The target is a probable molybdenum cofactor guanylyltransferase from Acidobacteriota.

Target sequence: MSLIDGFVLAGGQSRRMGQDKAALLLGGRTLIDRAAGAMFSIANTVYLVGNSNDAINSLPIIQDHPIMGDARGAIVGLYTALVSAKTEWIAVLACDLPFVTGELMTRMVDILRHCLDSEMNHIDAIFAEQPDGRNQPLCGLYRRDPCLPKVETMLSDGEWRIQRLRERLQVRVIGFSEIKDIQGSEFLFLNLNTPEEYRAAVEIEKMRLRPAFLNPR

Starting minibinder: GELAELLKEVFEELLEKEEELDKGEFEKVWKIGGYNIHFFLDISELVLAITDKKGKLKFKVKRTREEIAEFKSWKELFEAILKELEEVEEE

Predicted complex (target, then binder):
């Protein structure tokens, strides 16, 4: 399995949370830092995608690609990652999924390796189906070369809804049964888009706190 | 080598903050010597990554909670990581 570039999608603005959602703190870390930590578990280079104040960021920043001018939403970030990618496969993670961990990202890469060693070696992408039946394309692995032109066509068709990727790509969908053994799996794909969701996330984070890793005495 | 000396300085700072590390979640990035040293500790694992100023990875260590528990102290763990980096730099 070759190296994987990782792309954290910060977005430009969140209209429901104001303009600084990516700077929100959860458990003492920004949403960007949480996503970066998860991505470093499987990626060699981790980039931040989006319009951001780069003065204090530790990640290399890639601005949204201007090719579609008026296109908006997470699809632009995905496209930017695909255009910028230097590896055959990339990982994509939106920072508004604060409970995605390195353990989940590692599981997804392991599943990819099995696919590539099997008859399913012609897939374009891997992402999860949530327990409620919705896809989570913003936590996924993408094959650059086949995905790029299909996303370009999607953009030129005026389809900006990222959920429609399933209709355009050959996707290996990870069922919840394949990840339910991961600690905290019921919260892995919880989005953080509203103040109510932020308050819920704070309570979930408090319940997940663990004793120190080391035996101090 | 050069990276190991920079990482040693980072680890000396971290050892002064053991109470924060003991809480099980800690993250910091040091911009030092033309590199970024990333330290990510969460409930399941530790990831340490060293990148150059363009974001290219120079060194990475991942340790699960179970692997970390095999060490008796943060100092012992950090010394093991430094030894790994020194071996990589010799190559």
């Amino acid at each position: 399995m070759s190296l994987i570039d990782g792309f954290v999608l910060a977005g430009g603005q969140s209209r429901r949370m104001g303009q600084d959602k990516a700077a929100l703190l959860l458990g003492g870390r920004t949403l960007i830092d949480r996503a970066a930590g998860a991505m470093f578990s499987i990626a060699n280079t981790v980039y931040l995608v989006g319009n951001s104040n780069d003065a204090i960021n530790s990640l290399p920043i890639i601005q949204d690609h201007p090719i579609m001018g008026d296109a908006r939403g997470a699809i632009v970030g995905l496209y930017t990652a695909l255009v910028s990618a230097k590896t055959e496969w990339i990982a994509v993670l939106a920072c508004d999924l604060p409970f995605v961990t390195g353990e989940l990202m590692t599981r997804m890469v392991d599943i990819l390796r099995h696919c590539l060693d099997s008859e399913m070696n012609h897939i374009d992408a891997i992402f999860a189906e949530q327990p409620d039946g919705r896809n989570q394309p913003l936590c996924g692995l993408y094959r650059r070369d086949p995905c790029l032109p299909k996303v370009e066509t999607m953009l030129s068709d005026g389809e900006w809804r990222i959920q429609r990727l399933r209709e355009r790509l050959q996707v290996r969908v990870i069922g919840f049964s394949e990840i339910k053994d991961i600690q905290g799996s019921e919260f892995l794909f919880l989005n953080l888009n509203t103040p109510e969701e932020y308050r819920a996330a704070v309570e979930i984070e408090k319940m997940r706190l663990r004793p120190a890793f080391l035996n101090p005495r | 080598g050069e990276l190991a000396e920079l990482l040693k300085e980072v680890f000396e700072e971290l050892l002064e903050k053991e109470e924060e590390l003991d809480k099980g979640e800690f993250e910091k990035v040091w911009k030092i010597g033309g590199y970024n040293i990333h330290f990510f500790l969460d409930i399941s694992e530790l990831v340490l990554a060293i990148t150059d100023k363009k974001g290219k990875l120079k060194f990475k260590v991942k340790r699960t909670r179970e692997e970390i528990a095999e060490f008796k102290s943060w100092k012992e763990l950090f010394e093991a990581i430094l030894k790994e980096l020194e071996e990589v730099e010799e190559e």

All structures and effects here were computed by comparing predicted interfaces, and none was measured.

## Design 1: E45K + K72E

The binder's Glu45 hydrogen-bonded to target Ser41 and lay against Gly102, while its Lys72 had no lasting contact. My guess from the prediction is that E45K + K72E weakened binding. The binder could not be placed reliably. Losing the Ser41 bond may have mattered, but the two charge reversals could not be separated.

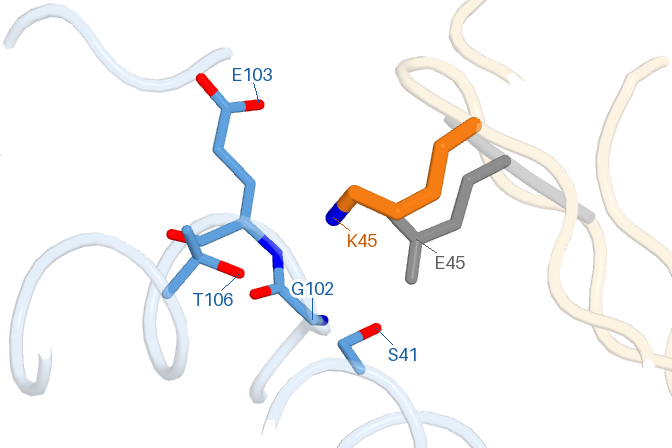
E45K near target Ser41, Gly102, Glu103 and Thr106, with the old side chain gray, the new one orange and target residues blue. Each close-up shows one of several predicted models, with close polar atoms joined by dashes; some don't hold up in repeat predictions, and the text doesn't count them.

## Design 2: H38V

The binder's His38 rested against target Phe40 and Ser58. After H38V, the binder was predicted to hold on more loosely than the working design, still the starting sequence. No dependable pose emerged. Valine suits a strand, but it may have been too short to replace the ring.

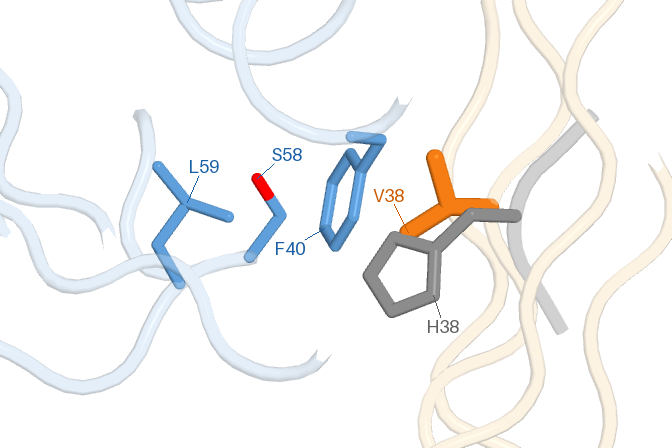
H38V beside target Phe40, Ser58 and Leu59.

## Design 3: K31E

The binder's Lys31 only grazed target Ala55 and Asn57. Carrying K31E, the modelled complex appeared less stable than the working design. Its arrangement was uncertain, and such light contacts did not explain the loss.

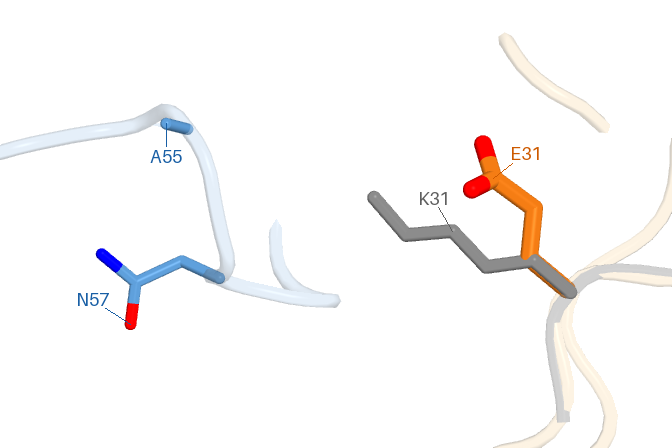
K31E laid onto the earlier design's pose, near target Ala55 and Asn57.

## Design 4: E45L

This substitution changed only the binder's Glu45, the neighbor of target Ser41 and Gly102. I read the prediction as saying that E45L weakened binding. The model found no convincing placement. Leucine's side chain cannot hydrogen-bond to serine, so hydrophobic bulk was probably a poor trade here.

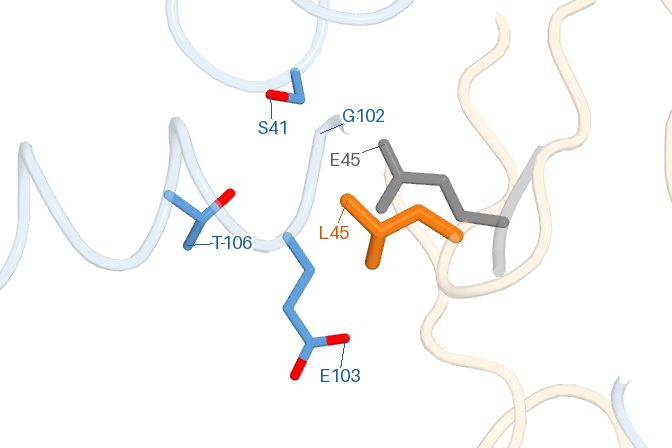
E45L near target Ser41, Gly102, Glu103 and Thr106.

## Design 5: H38Q

Glutamine replaced the binder's His38, which lay on target Phe40 and Ser58. After H38Q, the predicted hold was looser than the working design's, with no trustworthy pose. Since neither valine nor the longer, polar glutamine could stand in, the flat aromatic ring may have been what counted.

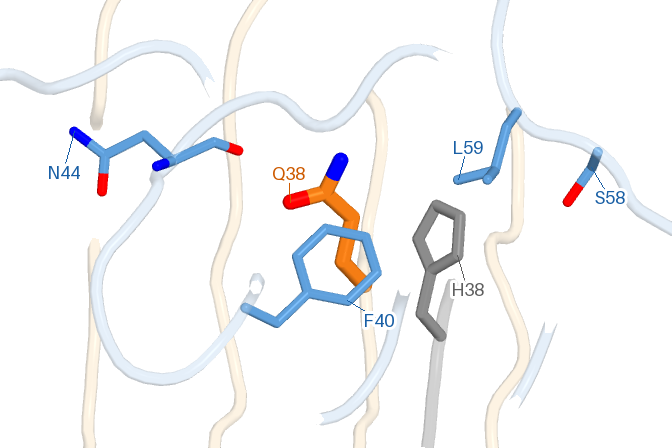
H38Q among target Phe40, Asn44, Ser58 and Leu59.

## Design 6: E45G + R65K

The binder's Glu45 bonded to target Ser41, and its Arg65 touched target Phe213 close to the like-charged Arg210. Carrying E45G + R65K, the computed complex appeared less stable than the working design, and its geometry was unresolved. Glycine removes the bonding side chain and can loosen a strand, though the shorter lysine may have contributed too.

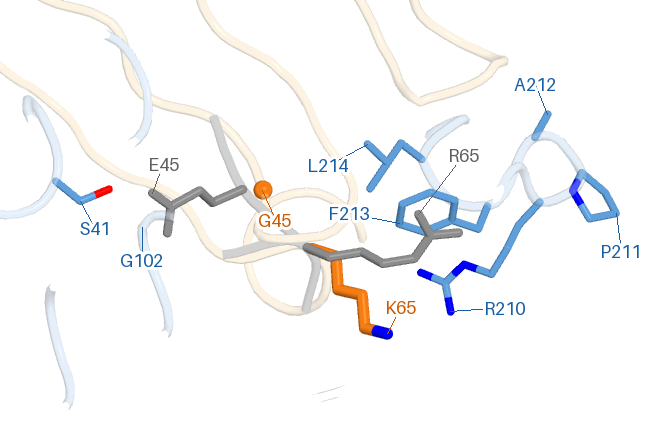
E45G + R65K with target Ser41, Gly102 and the stretch from Arg210 to Leu214.

## Design 7: F40L + G55L

The binder's Phe40 covered Ala36, Gly37 and Phe40 on a target helix, while its Gly55 brushed target Thr45 and Pro60. My guess from the model is that F40L + G55L weakened binding. No reliable complex was predicted. Leucine may have covered that helix less well than a ring, or strained a loop that needed glycine.

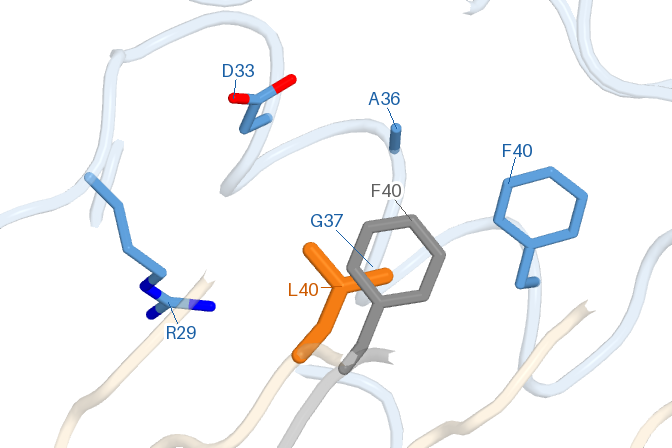
F40L facing target Arg29, Asp33, Ala36, Gly37 and Phe40.

## Design 8: A69Q + S73T

The binder's Ala69 just reached target Phe213, and its Ser73 had no consistent partner. After A69Q + S73T, the binder was predicted to hold on more tightly, and this became the working design. Gln69 settled against Phe213 as binder Arg65 left it, while Thr73 made no stable contact. Glutamine's longer reach toward the target's C-terminal tail was a plausible cause, but neither substitution was tested alone.

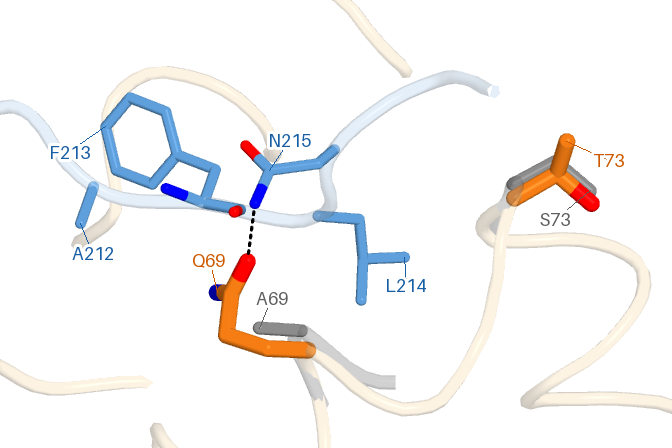
A69Q + S73T beside target Ala212, Phe213, Leu214 and Asn215.

## Design 9: D22N

In the new working design, the binder's Asp22 only skimmed target Phe213. Carrying D22N, the modelled complex appeared about as stable as the working design, which was retained. Asn22 made faint contacts along the target from Arg210 to Phe213. The negative charge seemed dispensable when the side chain kept its size and polarity.

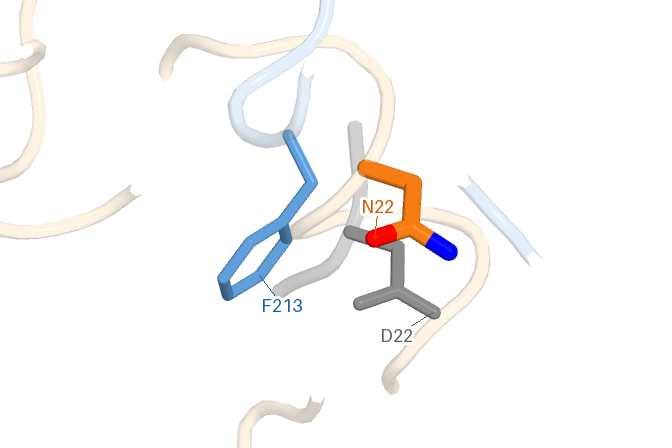
D22N near target Phe213.

## Design 10: L57M

The binder's Leu57, in a loop, leaned on target Asn44. I take the prediction to mean that L57M strengthened binding, and it was carried forward. Met57 kept that contact and also reached target Phe40, while binder Thr73 picked up target Arg217. Methionine's flexible, unbranched chain probably extended the hydrophobic cover around the Phe40 ring.

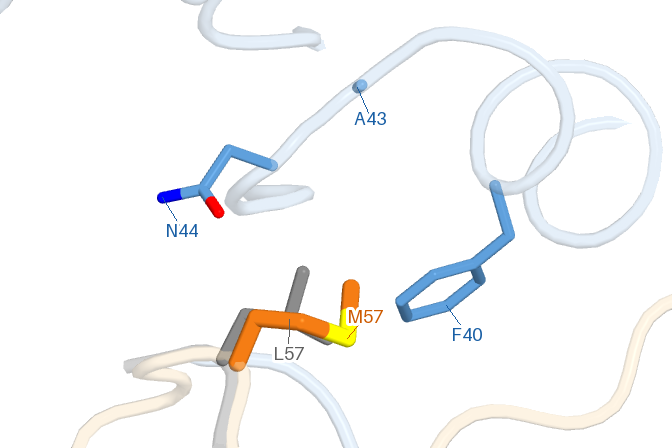
L57M beside target Phe40, Ala43 and Asn44.

## Design 11: G24R + K62V

The binder's Gly24 lightly touched target Arg210, Pro211 and Ala212. Its Lys62 hydrogen-bonded to target Thr106 and to both the backbone and side chain of Ser41. After G24R + K62V, the predicted hold was far looser than the working design's, with no credible pose. Valine cannot supply lysine's bonds, and arginine may have crowded the loop or repelled target Arg210. Either could have been responsible.

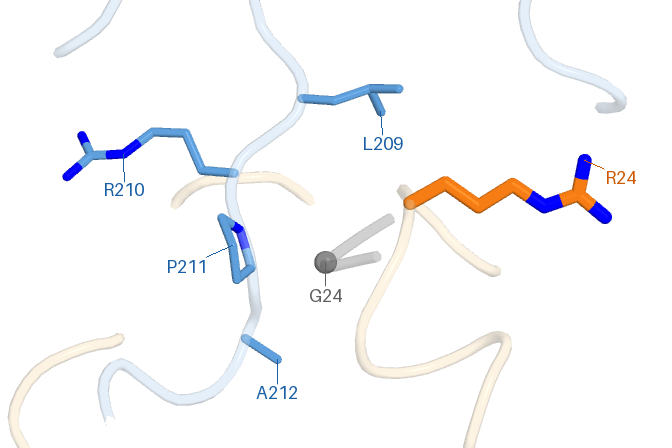
G24R laid onto the earlier design's pose, near target Leu209, Arg210, Pro211 and Ala212.

## Design 12: E25D + S44N

The binder's Glu25 formed a salt bridge with target Arg29 and touched Leu209, close to the like-charged Glu205. Binder Ser44 sat against target Glu103. Carrying E25D + S44N, the computed complex appeared far less stable than the working design, and the binder's position was uncertain. Aspartate may have fallen short of Arg29, or asparagine may have been too bulky beside Glu103.

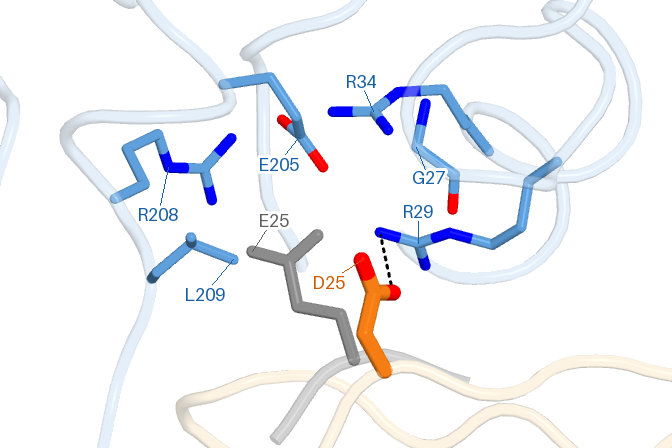
E25D near target Arg29, Glu205, Arg208 and Leu209.

## Design 13: D42E

The binder's Asp42 had only marginal contact with target Thr101 and Gly102. My guess from the prediction is that D42E weakened binding. Glu42 formed a salt bridge with target Arg29, and binder Leu41 and Arg65 gained contacts with the tail. However, binder Asp22 lost a backbone bond to target Ala212, binder Glu25 left Leu209, and binder Lys62 lost a bond to Ser41. The longer acid seemed to buy its salt bridge by disturbing the wider fit.

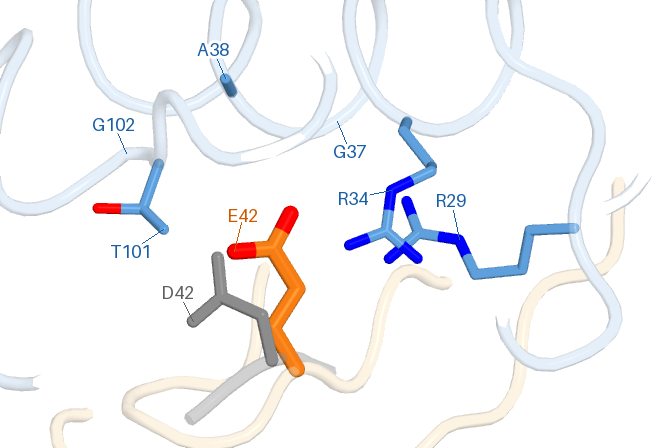
D42E among target Arg29, Arg34, Thr101 and Gly102.

## Design 14: D22W

In the current working design, the binder's Asp22 made a backbone hydrogen bond with target Ala212 and a salt bridge with Arg217. After D22W, the binder was predicted to hold on more loosely. Trp22 lay against target Leu214 instead, and binder Arg65, Ile68 and Trp74 gained tail contacts. Meanwhile, binder Lys31, Asn36 and His38 lost contacts with target Asn57 or Ser58. Asparagine had been tolerated here, so I suspect bulk shifted the fit and mattered more than the lost charge.

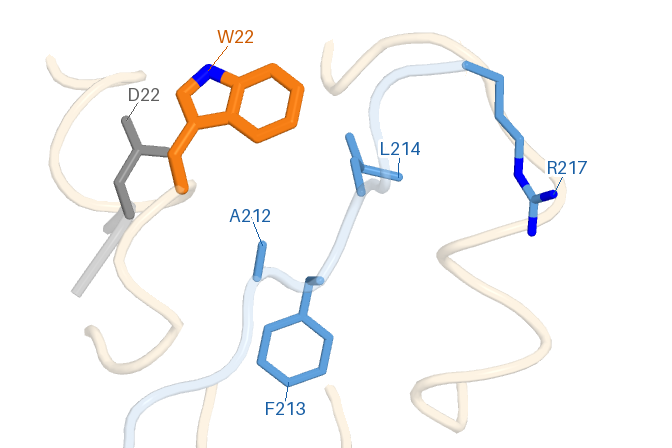
D22W beside target Ala212, Phe213, Leu214 and Arg217.

## Design 15: E45T

The binder's Glu45 still bonded to target Ser41 and touched Gly102. Carrying E45T, the modelled complex appeared less stable than the working design. Thr45 hardly reached target Ser41, Gly102 or Glu103. Binder Lys62 lost a bond to Ser41 and binder Gln69 lost tail contacts, despite new links from binder Glu25 to Arg208 and binder Asp42 to Gly102. With lysine, leucine and glycine also appearing in weaker designs, this position probably needed both glutamate's reach and its hydrogen-bond acceptor.

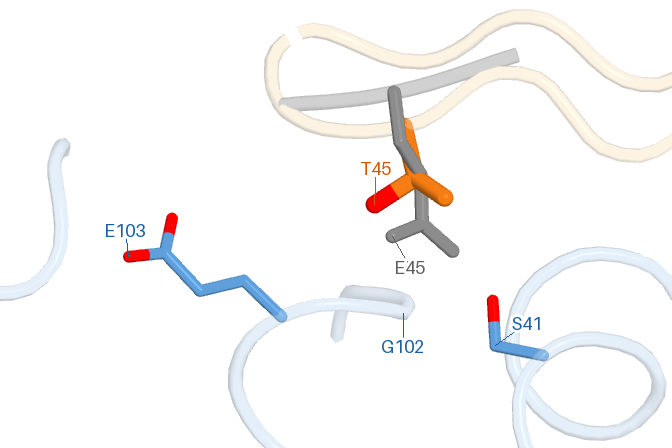
E45T near target Ser41, Gly102 and Glu103.

## Design 16: E27S

The binder's Glu27 formed a salt bridge with target Arg29 but also pressed against target Asp33. After E27S, the binder was predicted to hold on far more tightly, and the substitution was kept. Ser27 hydrogen-bonded to Arg29 and stayed against it, with no Asp33 contact. Binder Lys31 and His38 lost their contacts with target Asn57 and Ser58, respectively. The small, neutral serine probably relieved repulsion between two acids while still engaging the arginine.

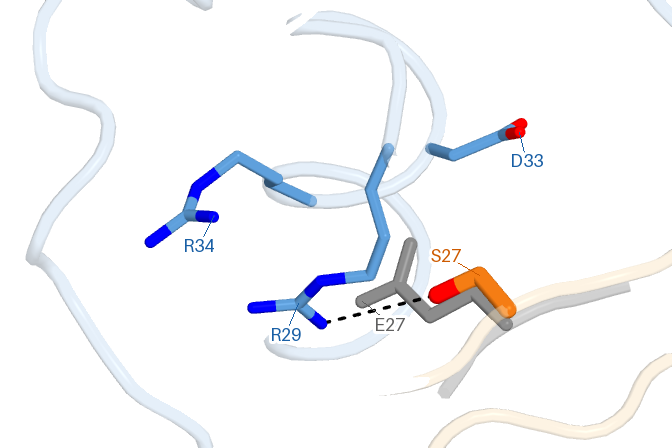
E27S beside target Arg29, Asp33 and Arg34.

## What the predictions favor

The best design combined E27S + L57M + A69Q + S73T. It was predicted to bind far better than the start, with a confidently modelled interface.

Final sequence: GELAELLKEVFEELLEKEEELDKGEFSKVWKIGGYNIHFFLDISELVLAITDKKGKMKFKVKRTREEIQEFKTWKELFEAILKELEEVEEE

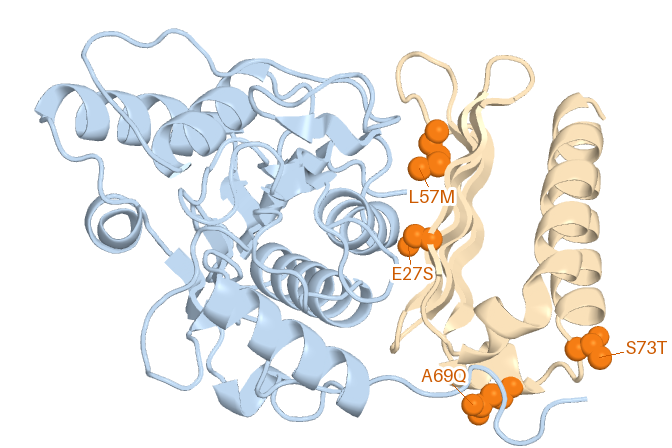
The whole final complex, with the target pale blue, the binder pale orange and side chains that differ from the start shown as orange spheres.

The predictions favor a binder sheet that covers the target helix around Phe40. Binder His38, Phe40, Val47, Ala49, Thr51 and Met57 surrounded that ring, with an aromatic ring apparently preferred at 38 and a flexible hydrophobic chain at 57. Beside this patch, long polar side chains suited the target: binder Glu45 bonded to Ser41, Lys62 to Ser41 and Thr106, and Lys60 to the backbone of Phe40 and Ala43.

Near target Arg29, the models favor a small neutral hydrogen-bonding residue at binder position 27, alongside the salt bridge from Glu25. The target's tail took backbone hydrogen bonds from binder Asp22, Arg65 and Gln69, and hydrophobic cover from Ile68 and Trp74. The evidence for binder Glu25, Phe40, Lys62 and Gln69 is less direct, since each was changed only as part of a pair.

The predictions argue against an acid next to target Asp33 and, on the binder, against replacing His38 or Glu45, reversing the charge of Lys31, lengthening Asp42 or putting a bulky ring at position 22. A new salt bridge or hydrophobic contact did not necessarily help when contacts elsewhere were lost.